On the target, the tRNA threonylcarbamoyladenosine biosynthesis protein TsaE from Chloroflexota, the binder covers a helical stretch of methionines, aromatic rings and acidic side chains, together with neighbouring loops. The binder is an 82-residue minibinder that meets this surface with its first and fourth helices.

Target sequence: MTQNIFNYDITTYDVNDTIKLGELLGKYVDKGDVLLLSGDLGAGKTVFTKGVVTGLGSSDIARSPTFVIVAEYSARIPIYHMDLYRLSESTMFDNMFLEEYIYGNGLCIVEWPNQMSDIFPDYSIKIHIDHIDDVTRKINIQGLDSPHKNLSEKLKKFQV

Starting binder: DIRAREKLKYRRKLGVEVIREVAEGLGKENNPIYQDFARRAGEARDSAELAAIIKDFRKVAQDASPEHQGKAQYMEGMLLRN

Co-folded model of the target and the binder:
Amino acid sequence: MTQNIFNYDITTYDVNDTIKLGELLGKYVDKGDVLLLSGDLGAGKTVFTKGVVTGLGSSDIARSPTFVIVAEYSARIPIYHMDLYRLSESTMFDNMFLEEYIYGNGLCIVEWPNQMSDIFPDYSIKIHIDHIDDVTRKINIQGLDSPHKNLSEKLKKFQV
Amino acid sequence: DIRAREKLKYRRKLGVEVIREVAEGLGKENNPIYQDFARRAGEARDSAELAAIIKDFRKVAQDASPEHQGKAQYMEGMLLRN
């Protein structure tokens, strides 16, 4: 086995628990980390992102940056929040300006990451949010265990 | 470290894409010199070597459109800010 992965399924039954899960990620992520958020419109990607931003100690109000592409928040590390929904037919060159964020010295949070290929590192943390009902979400979180061992252990305990 | 390796992997693919796009715009996609530049970019061992390959490529591709010359120049500059 050349690398270990973690893969957790977490069900939240309250919007506050979705925020708390985001806060857990925000507490344990570090400079250079990349969060890839997928899920349908209205699934809770921005709610989850608000949790992450709060967990990093920011007082900024996270909002989807669909029009501007990249928003920056101040916290214990810089937060670069991207929404790639509108970048549907772009090349690697067209998006190379994103390299400075993705491989920069902050946390990169990416909504709609499937709009692009090849730029995201293999150590990215992948988060998929399924809408079940008005308050219930099924959240899958995957990553490489080695660079994120502390986060993986905390996520495992969150399930229990 | 894994971050540096992943960044270089992305940069190699970007270099190959830029070289191939410029070559196609010049009608040189099957030209061995241009193919060699793309191969060397895909095998670059660090960003400095990739930057040197792009710099030499720009000398060969001086007839490229201003748009394509600009892409190669921007990429070289990005690689040197490492």
């Amino acid at each position: 086995m050349t690398q270990n992965i973690f893969n957790y399924d977490i069900t939240t039954y309250d919007v506050n628990d979705t925020i708390k899960l985001g806060e857990l990620l925000g507490k344990y992520v570090d400079k250079g980390d990349v969060l890839l958020l997928s899920g349908d419109l209205g699934a809770g990607k921005t709610v989850f992102t608000k949790g992450v931003v709060t967990g990093l100690g920011s007082s900024d109000i996270a909002r989807s940056p669909t029009f501007v592409i990249v928003a920056e928040y101040s916290a214990r590390i810089p937060i670069y929040h991207m929404d790639l929904y509108r970048l549907s037919e772009s090349t690697m060159f067209d998006n190379m300006f994103l390299e400075e964020y993705i491989y920069g010295n902050g946390l990169c949070i990416v909504e709609w990451p499937n709009q692009m290929s090849d730029i995201f590192p293999d150590y990215s943390i992948k988060i998929h949010i399924d809408h079940i009902d008005d308050v219930t979400r099924k959240i899958n979180i995957q990553g490489l265990d080695s660079p994120h061992k502390n986060l993986s252990e905390k996520l495992k305990k969150f399930q229990v | 470290d894994i971050r540096a390796r992943e960044k270089l992997k992305y940069r190699r693919k970007l270099g190959v894409e830029v070289i191939r796009e410029v070559a196609e715009g010049l009608g040189k996609e099957n030209n061995p010199i241009y193919q060699d530049f793309a191969r060397r970019a895909g095998e670059a061992r660090d960003s400095a070597e990739l930057a040197a390959i792009i710099k030499d490529f720009r000398k060969v591709a001086q007839d490229a459109s201003p748009e394509h010359q600009g892409k190669a120049q921007y990429m070289e500059g990005m690689l040197l800010r490492n």

Every structure here is modelled, and each effect on binding comes from a computed assessment of the interface, with no experiment behind it. Each step makes its swaps in the running best, initially the starting binder.

What happens when the binder's first helix takes isoleucine 2 to valine, arginine 3 to lysine, arginine 11 to isoleucine and glutamate 17 to serine? The design underperforms in silico. Originally, Ile2 and Arg3 rest against the target's Tyr123, Arg11 pairs with its Glu99, and Glu17 hydrogen-bonds to its Met92 backbone. The variant cannot be placed reliably, so its contacts offer no explanation.

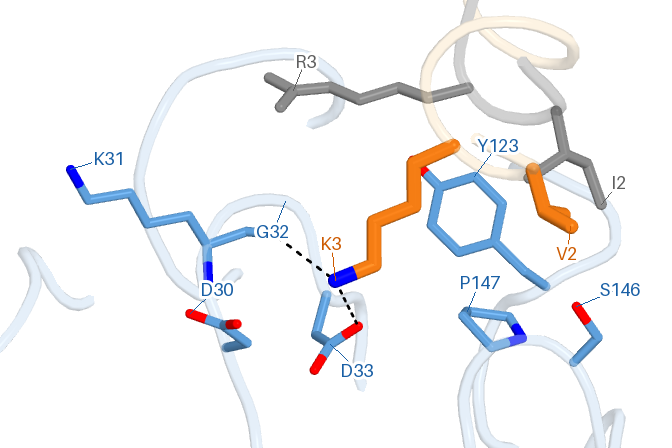
Arginine 3 to lysine and isoleucine 2 to valine near target Gly32 and Tyr123, with old side chains gray, new ones orange and target residues blue. Throughout, dashed lines are the polar contacts of just the one model drawn; a bond that most other predictions lack is treated as absent in the text.

How does arginine 11 to isoleucine fare alongside leucine 14 to methionine? This pair underperforms in silico. Uncharged Ile11 cannot keep the salt bridge to the target's Glu99. The binder shifts, and Met14 lies against target Met96 and Glu99, giving up Leu14's hold on Met92 and Phe93. Either loss could matter.

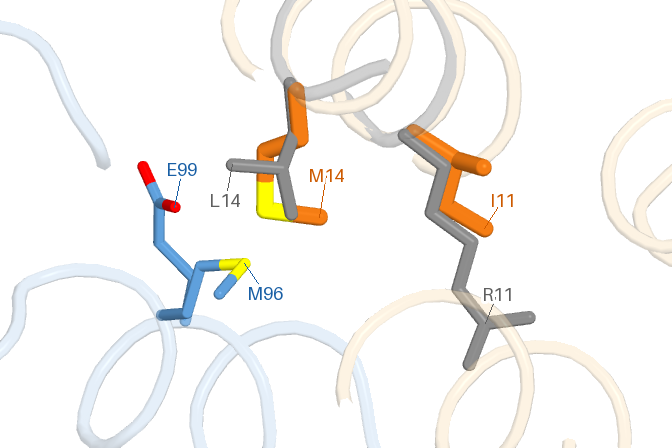
Leucine 14 to methionine and arginine 11 to isoleucine by target Met96 and Glu99, with the old binder overlaid on the new pose.

What comes of glutamate 6 to histidine, lysine 7 to serine, lysine 13 to asparagine and glutamate 17 to aspartate? In silico, the variant underperforms. The original side chains reach the target's Asp122, Tyr103, Asp118 and Met92, respectively. Shorter replacements may fall short of these partners, but the new pose is too uncertain to tell.

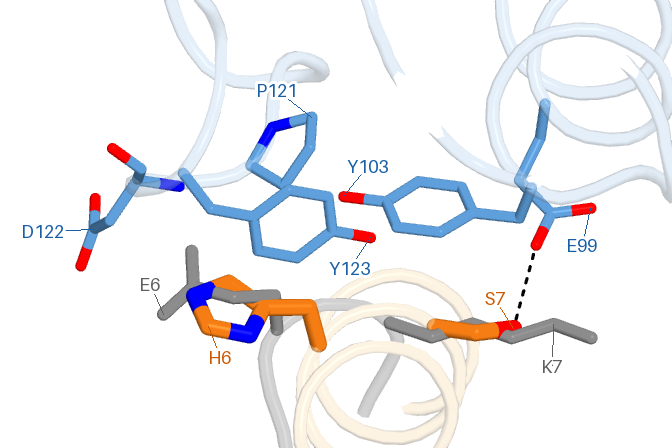
Glutamate 6 to histidine and lysine 7 to serine near target Tyr103 and Asp122.

What about tyrosine 10 to tryptophan with leucine 14 to glutamate? The result underperforms in silico. Trp10 spreads onto the target's Asn95, Tyr103 and Asp118 but leaves Met92. Glu14 abandons leucine's hydrophobic packing and brings a negative charge close to target Glu99, a plausible source of repulsion.

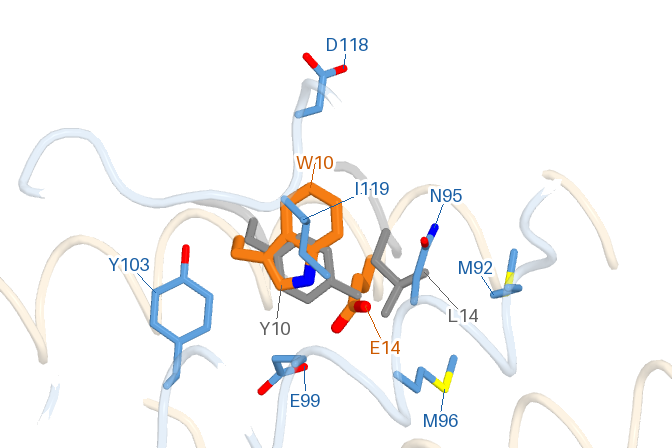
Tyrosine 10 to tryptophan and leucine 14 to glutamate among target Met92, Glu99 and Tyr103.

How does the binder respond to arginine 3 to lysine, lysine 7 to glutamate, lysine 13 to arginine and leucine 14 to valine? It underperforms in silico by a wide margin, and no dependable pose emerges. Glu7 adds negative charge facing an acidic target, and Val14 shortens a hydrophobic contact, but both explanations are conjecture.

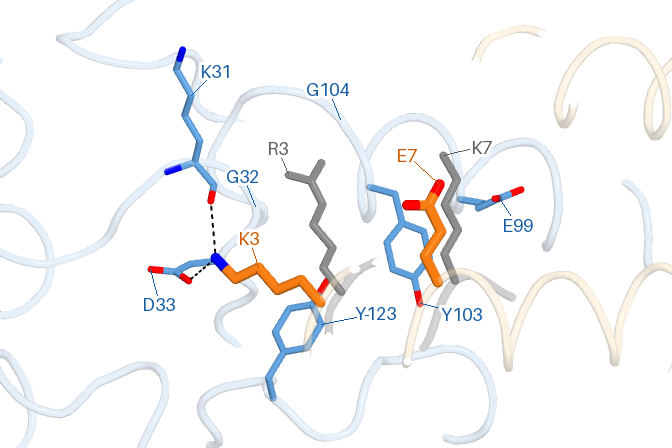
Arginine 3 to lysine and lysine 7 to glutamate near target Gly32 and Tyr103.

What follows from leucine 14 to tyrosine and lysine 71 to tryptophan? The combination underperforms in silico. Leu14 in the first helix and Lys71 in the fourth both touch the target's Phe93. Two bulky rings might crowd that spot, although the model gives no trustworthy placement to check.

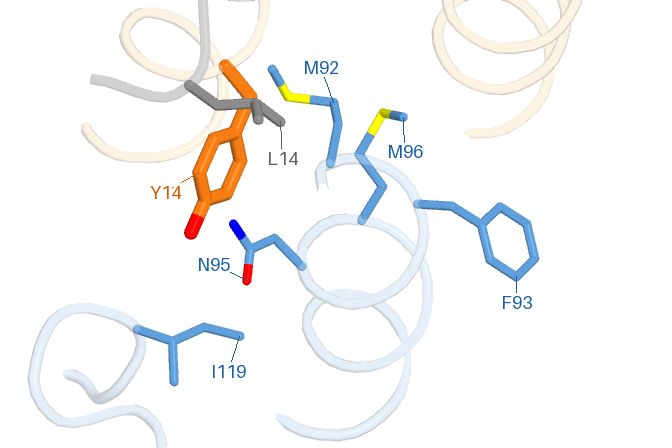
Leucine 14 to tyrosine beside target Met92, Phe93 and Met96.

What is the effect of glutamate 29 to alanine and arginine 58 to methionine? The design performs about the same in silico. These positions, in a binder loop and the third helix, make no lasting target contact before or after. The starting binder remains the running best.

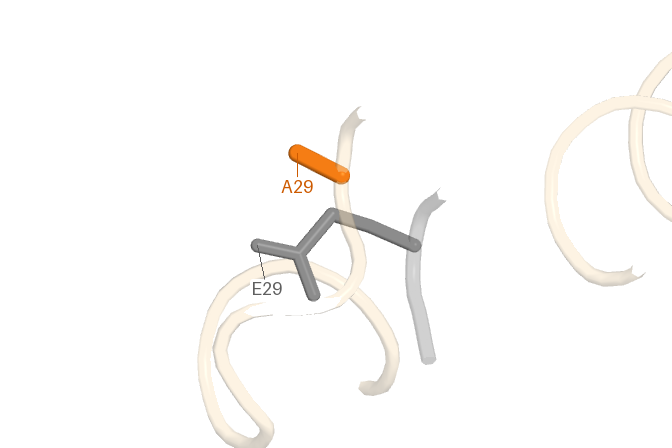
Glutamate 29 to alanine, with no target residue near enough to draw.

Where do arginine 3 to tryptophan and lysine 71 to phenylalanine lead? They outperform the starting binder in silico and become the running best. Trp3 gives up arginine's hydrogen bonds to the backbone of target Tyr103 and Gly104, but keeps Gly32 and Tyr123 and adds Pro147. Phe71 touches target Met92 as well as Phe93. Added nonpolar packing may outweigh the lost polar contacts, which include binder Lys9's salt bridge to target Asp122.

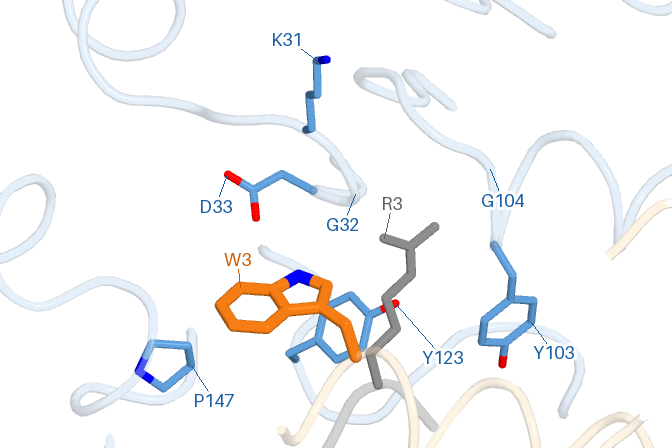
Arginine 3 to tryptophan among target Gly32, Tyr123 and Pro147.

How do glutamate 6 to glutamine and glutamate 67 to serine compare? They underperform in silico. Gln6 keeps its contacts with the target's Pro121, Asp122 and Tyr123, and replaces the like-charge encounter with Asp122 by another hydrogen bond. Position 67 only grazes target Phe93 either way. The contacts look favorable and do not explain the result.

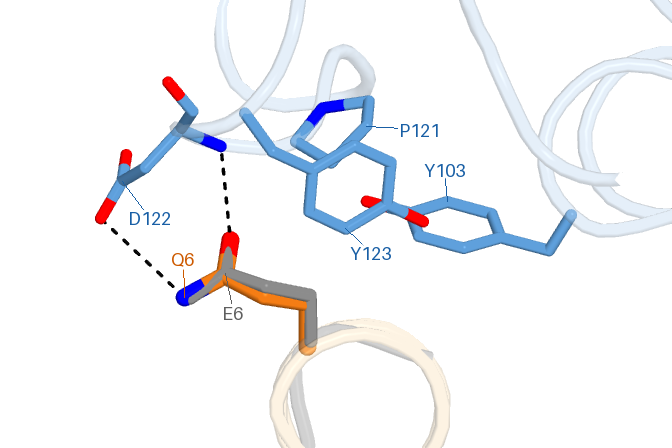
Glutamate 6 to glutamine beside target Pro121, Asp122 and Tyr123.

What if tryptophan 3 to tyrosine accompanies arginine 58 to methionine? This version outperforms the running best in silico and replaces it. Tyr3 preserves the ring's packing and adds a hydrogen bond to the target's Asp33, while binder Ile2 gains target Pro147. Met58 stays off the interface and was part of a neutral step earlier, so tyrosine is the likelier contributor.

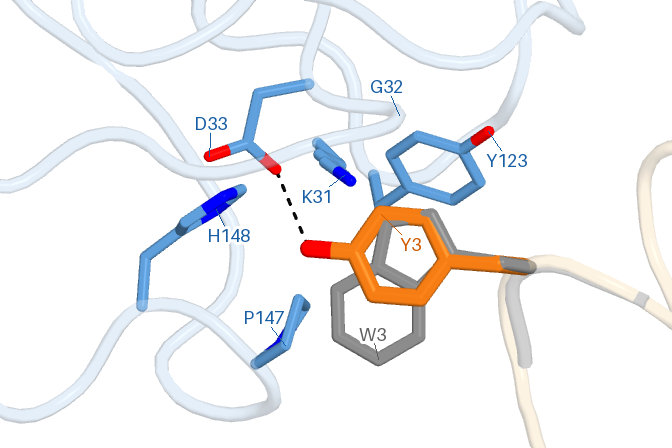
Tryptophan 3 to tyrosine near target Asp33, Tyr123 and Pro147.

And tyrosine 3 to tryptophan with methionine 78 to isoleucine? The design underperforms heavily in silico. Trp3 loses the bond to the target's Asp33. In the fourth helix, Ile78 still touches target Met96 and Glu100 but misses Glu99. Since Trp3 served in an earlier running best, the shorter, branched Ile78 may account for part of the drop.

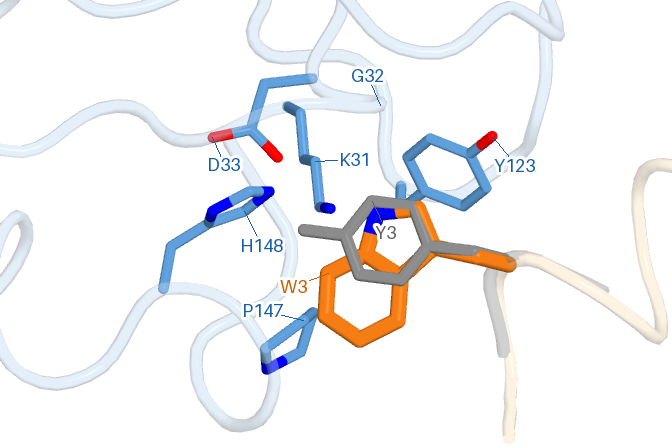
Tyrosine 3 to tryptophan near target Gly32, Asp33 and Tyr123.

What results from isoleucine 2 to methionine and asparagine 82 to tyrosine? These swaps underperform in silico. Met2 stays on the target's Tyr123 but trades Pro147 for Leu144, perhaps a poorer fit. At the binder's tip, neither Asn82 nor Tyr82 holds a steady contact.

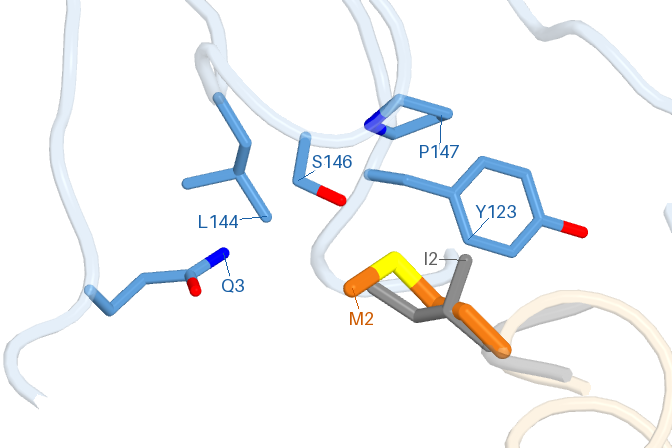
Isoleucine 2 to methionine by target Tyr123, Leu144 and Pro147.

How does the design do with arginine 11 to histidine, glutamate 21 to arginine, histidine 68 to tyrosine and phenylalanine 71 to lysine? It outperforms the running best in silico, and all four swaps carry forward. His11 holds the target's Glu99 by a hydrogen bond in place of a salt bridge. Where Glu21 only brushed target Met92, Arg21 hydrogen-bonds to Thr91, lies against Phe93 and pairs with Asp94. Tyr68 newly meets target Phe93, and the restored Lys71 bonds to its backbone while still touching Phe93 and Met96. Surrounding that ring and its polar neighbours probably helps, though no swap is isolated.

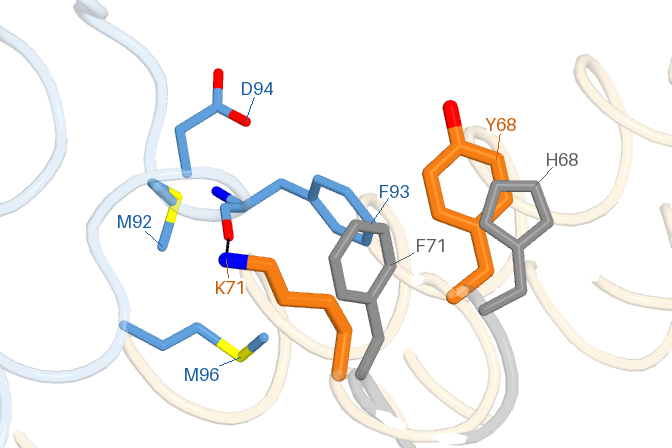
Phenylalanine 71 to lysine and histidine 68 to tyrosine around target Phe93 and Met96.

What do glutamate 6 to proline and tyrosine 74 to phenylalanine bring? In silico, the variant underperforms by a large amount. Pro6 sits against the target's Glu99 and Tyr103, away from the Asp122 loop, and binder Ile2 and Tyr3 lose contacts too. Phe74 keeps target Met96 and adds Glu100. Proline lacks a backbone amide hydrogen and may distort the first helix.

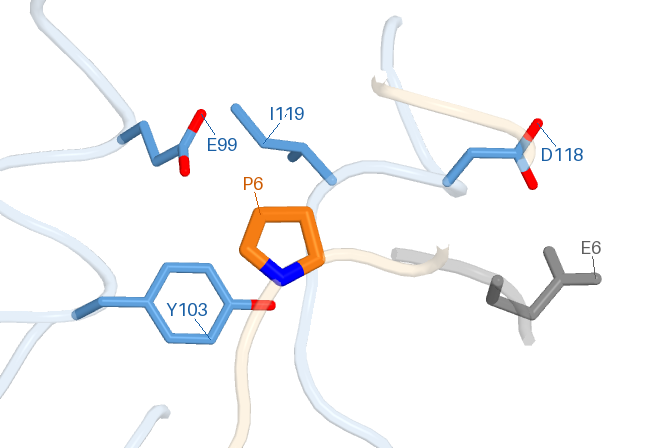
Glutamate 6 to proline near target Glu99 and Tyr103, with the old binder overlaid on the new pose.

What becomes of the binder with tyrosine 3 to phenylalanine and arginine 21 to glycine? It underperforms in silico. Phe3 packs as tyrosine does but has no hydroxyl for the target's Asp33. Gly21 forfeits arginine's contacts with target Thr91, Phe93 and Asp94, and may also loosen the helix. Their separate costs are unknown.

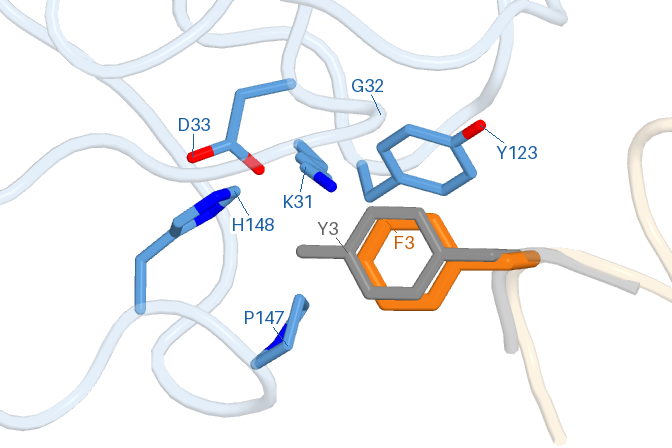
Tyrosine 3 to phenylalanine beside target Asp33, Tyr123 and Pro147.

How about glutamate 6 to aspartate with lysine 9 to tyrosine? This pairing underperforms in silico. The shorter Asp6 retains the backbone bond to the target's Asp122 and the nearby like charge, but no longer packs against that residue. Tyr9 loses lysine's salt bridge to it, which may leave the repulsion uncompensated.

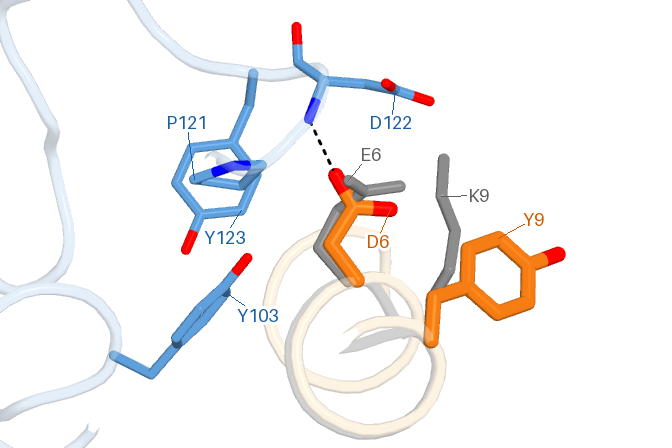
Glutamate 6 to aspartate and lysine 9 to tyrosine facing target Asp122.

What happens with tyrosine 10 to histidine and leucine 14 to isoleucine? The design underperforms sharply in silico. His10 keeps the target's Tyr103 and Ile119 but releases Met92 and Glu99, while Ile14 keeps Met92 and loses Met96. Thinner packing at the centre of the interface is a likely cause.

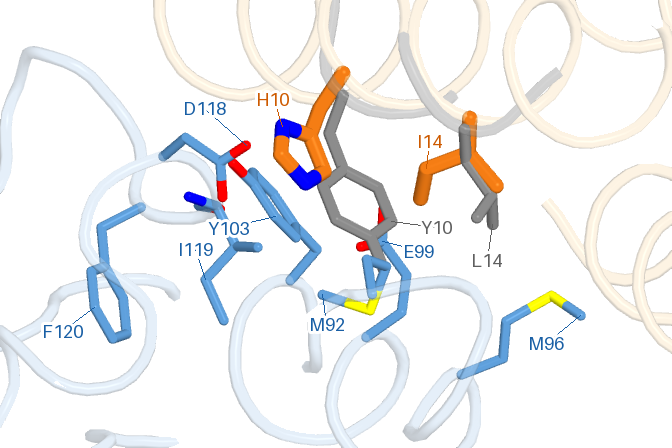
Tyrosine 10 to histidine and leucine 14 to isoleucine among target Met92, Met96 and Ile119.

The overall best carries Tyr3, His11, Arg21, Met58 and Tyr68, with position 71 back at lysine. It far outperforms the starting binder in silico, and its interface is predicted with confidence.

Final binder: DIYAREKLKYHRKLGVEVIRRVAEGLGKENNPIYQDFARRAGEARDSAELAAIIKDFMKVAQDASPEYQGKAQYMEGMLLRN

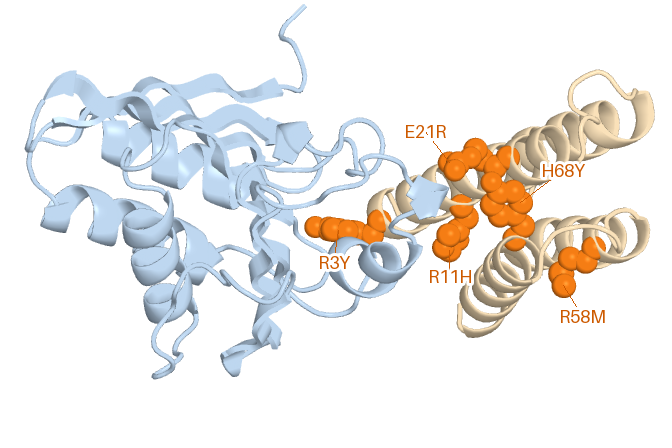
The whole final complex, with the target pale blue, the binder pale orange and side chains that differ from the start as orange spheres.

Although swaps were always made in groups, the predictions favor a consistent pattern. At the centre, binder Tyr10 and Leu14 cover the target's Met92, Met96 and Ile119, supported by Tyr74 and Met78. Every step replacing one of these underperforms in silico. At one end, the target's Tyr123 and Pro147 suit Ile2 and an aromatic residue at position 3, preferably tyrosine, which also bonds to Asp33. At the other, target Phe93 is flanked by binder Arg21, Tyr68 and Lys71.

The target's acidic residues favor positive or hydrogen-bonding partners: Lys9 for Asp122, His11 for Glu99 and Arg21 for Asp94. Binder Glu6 is an exception worth keeping despite its charge. The predictions argue against proline in the first helix, an acidic residue at position 14, and trimming side chains that reach the target's hydrophobic centre or pair with its acids.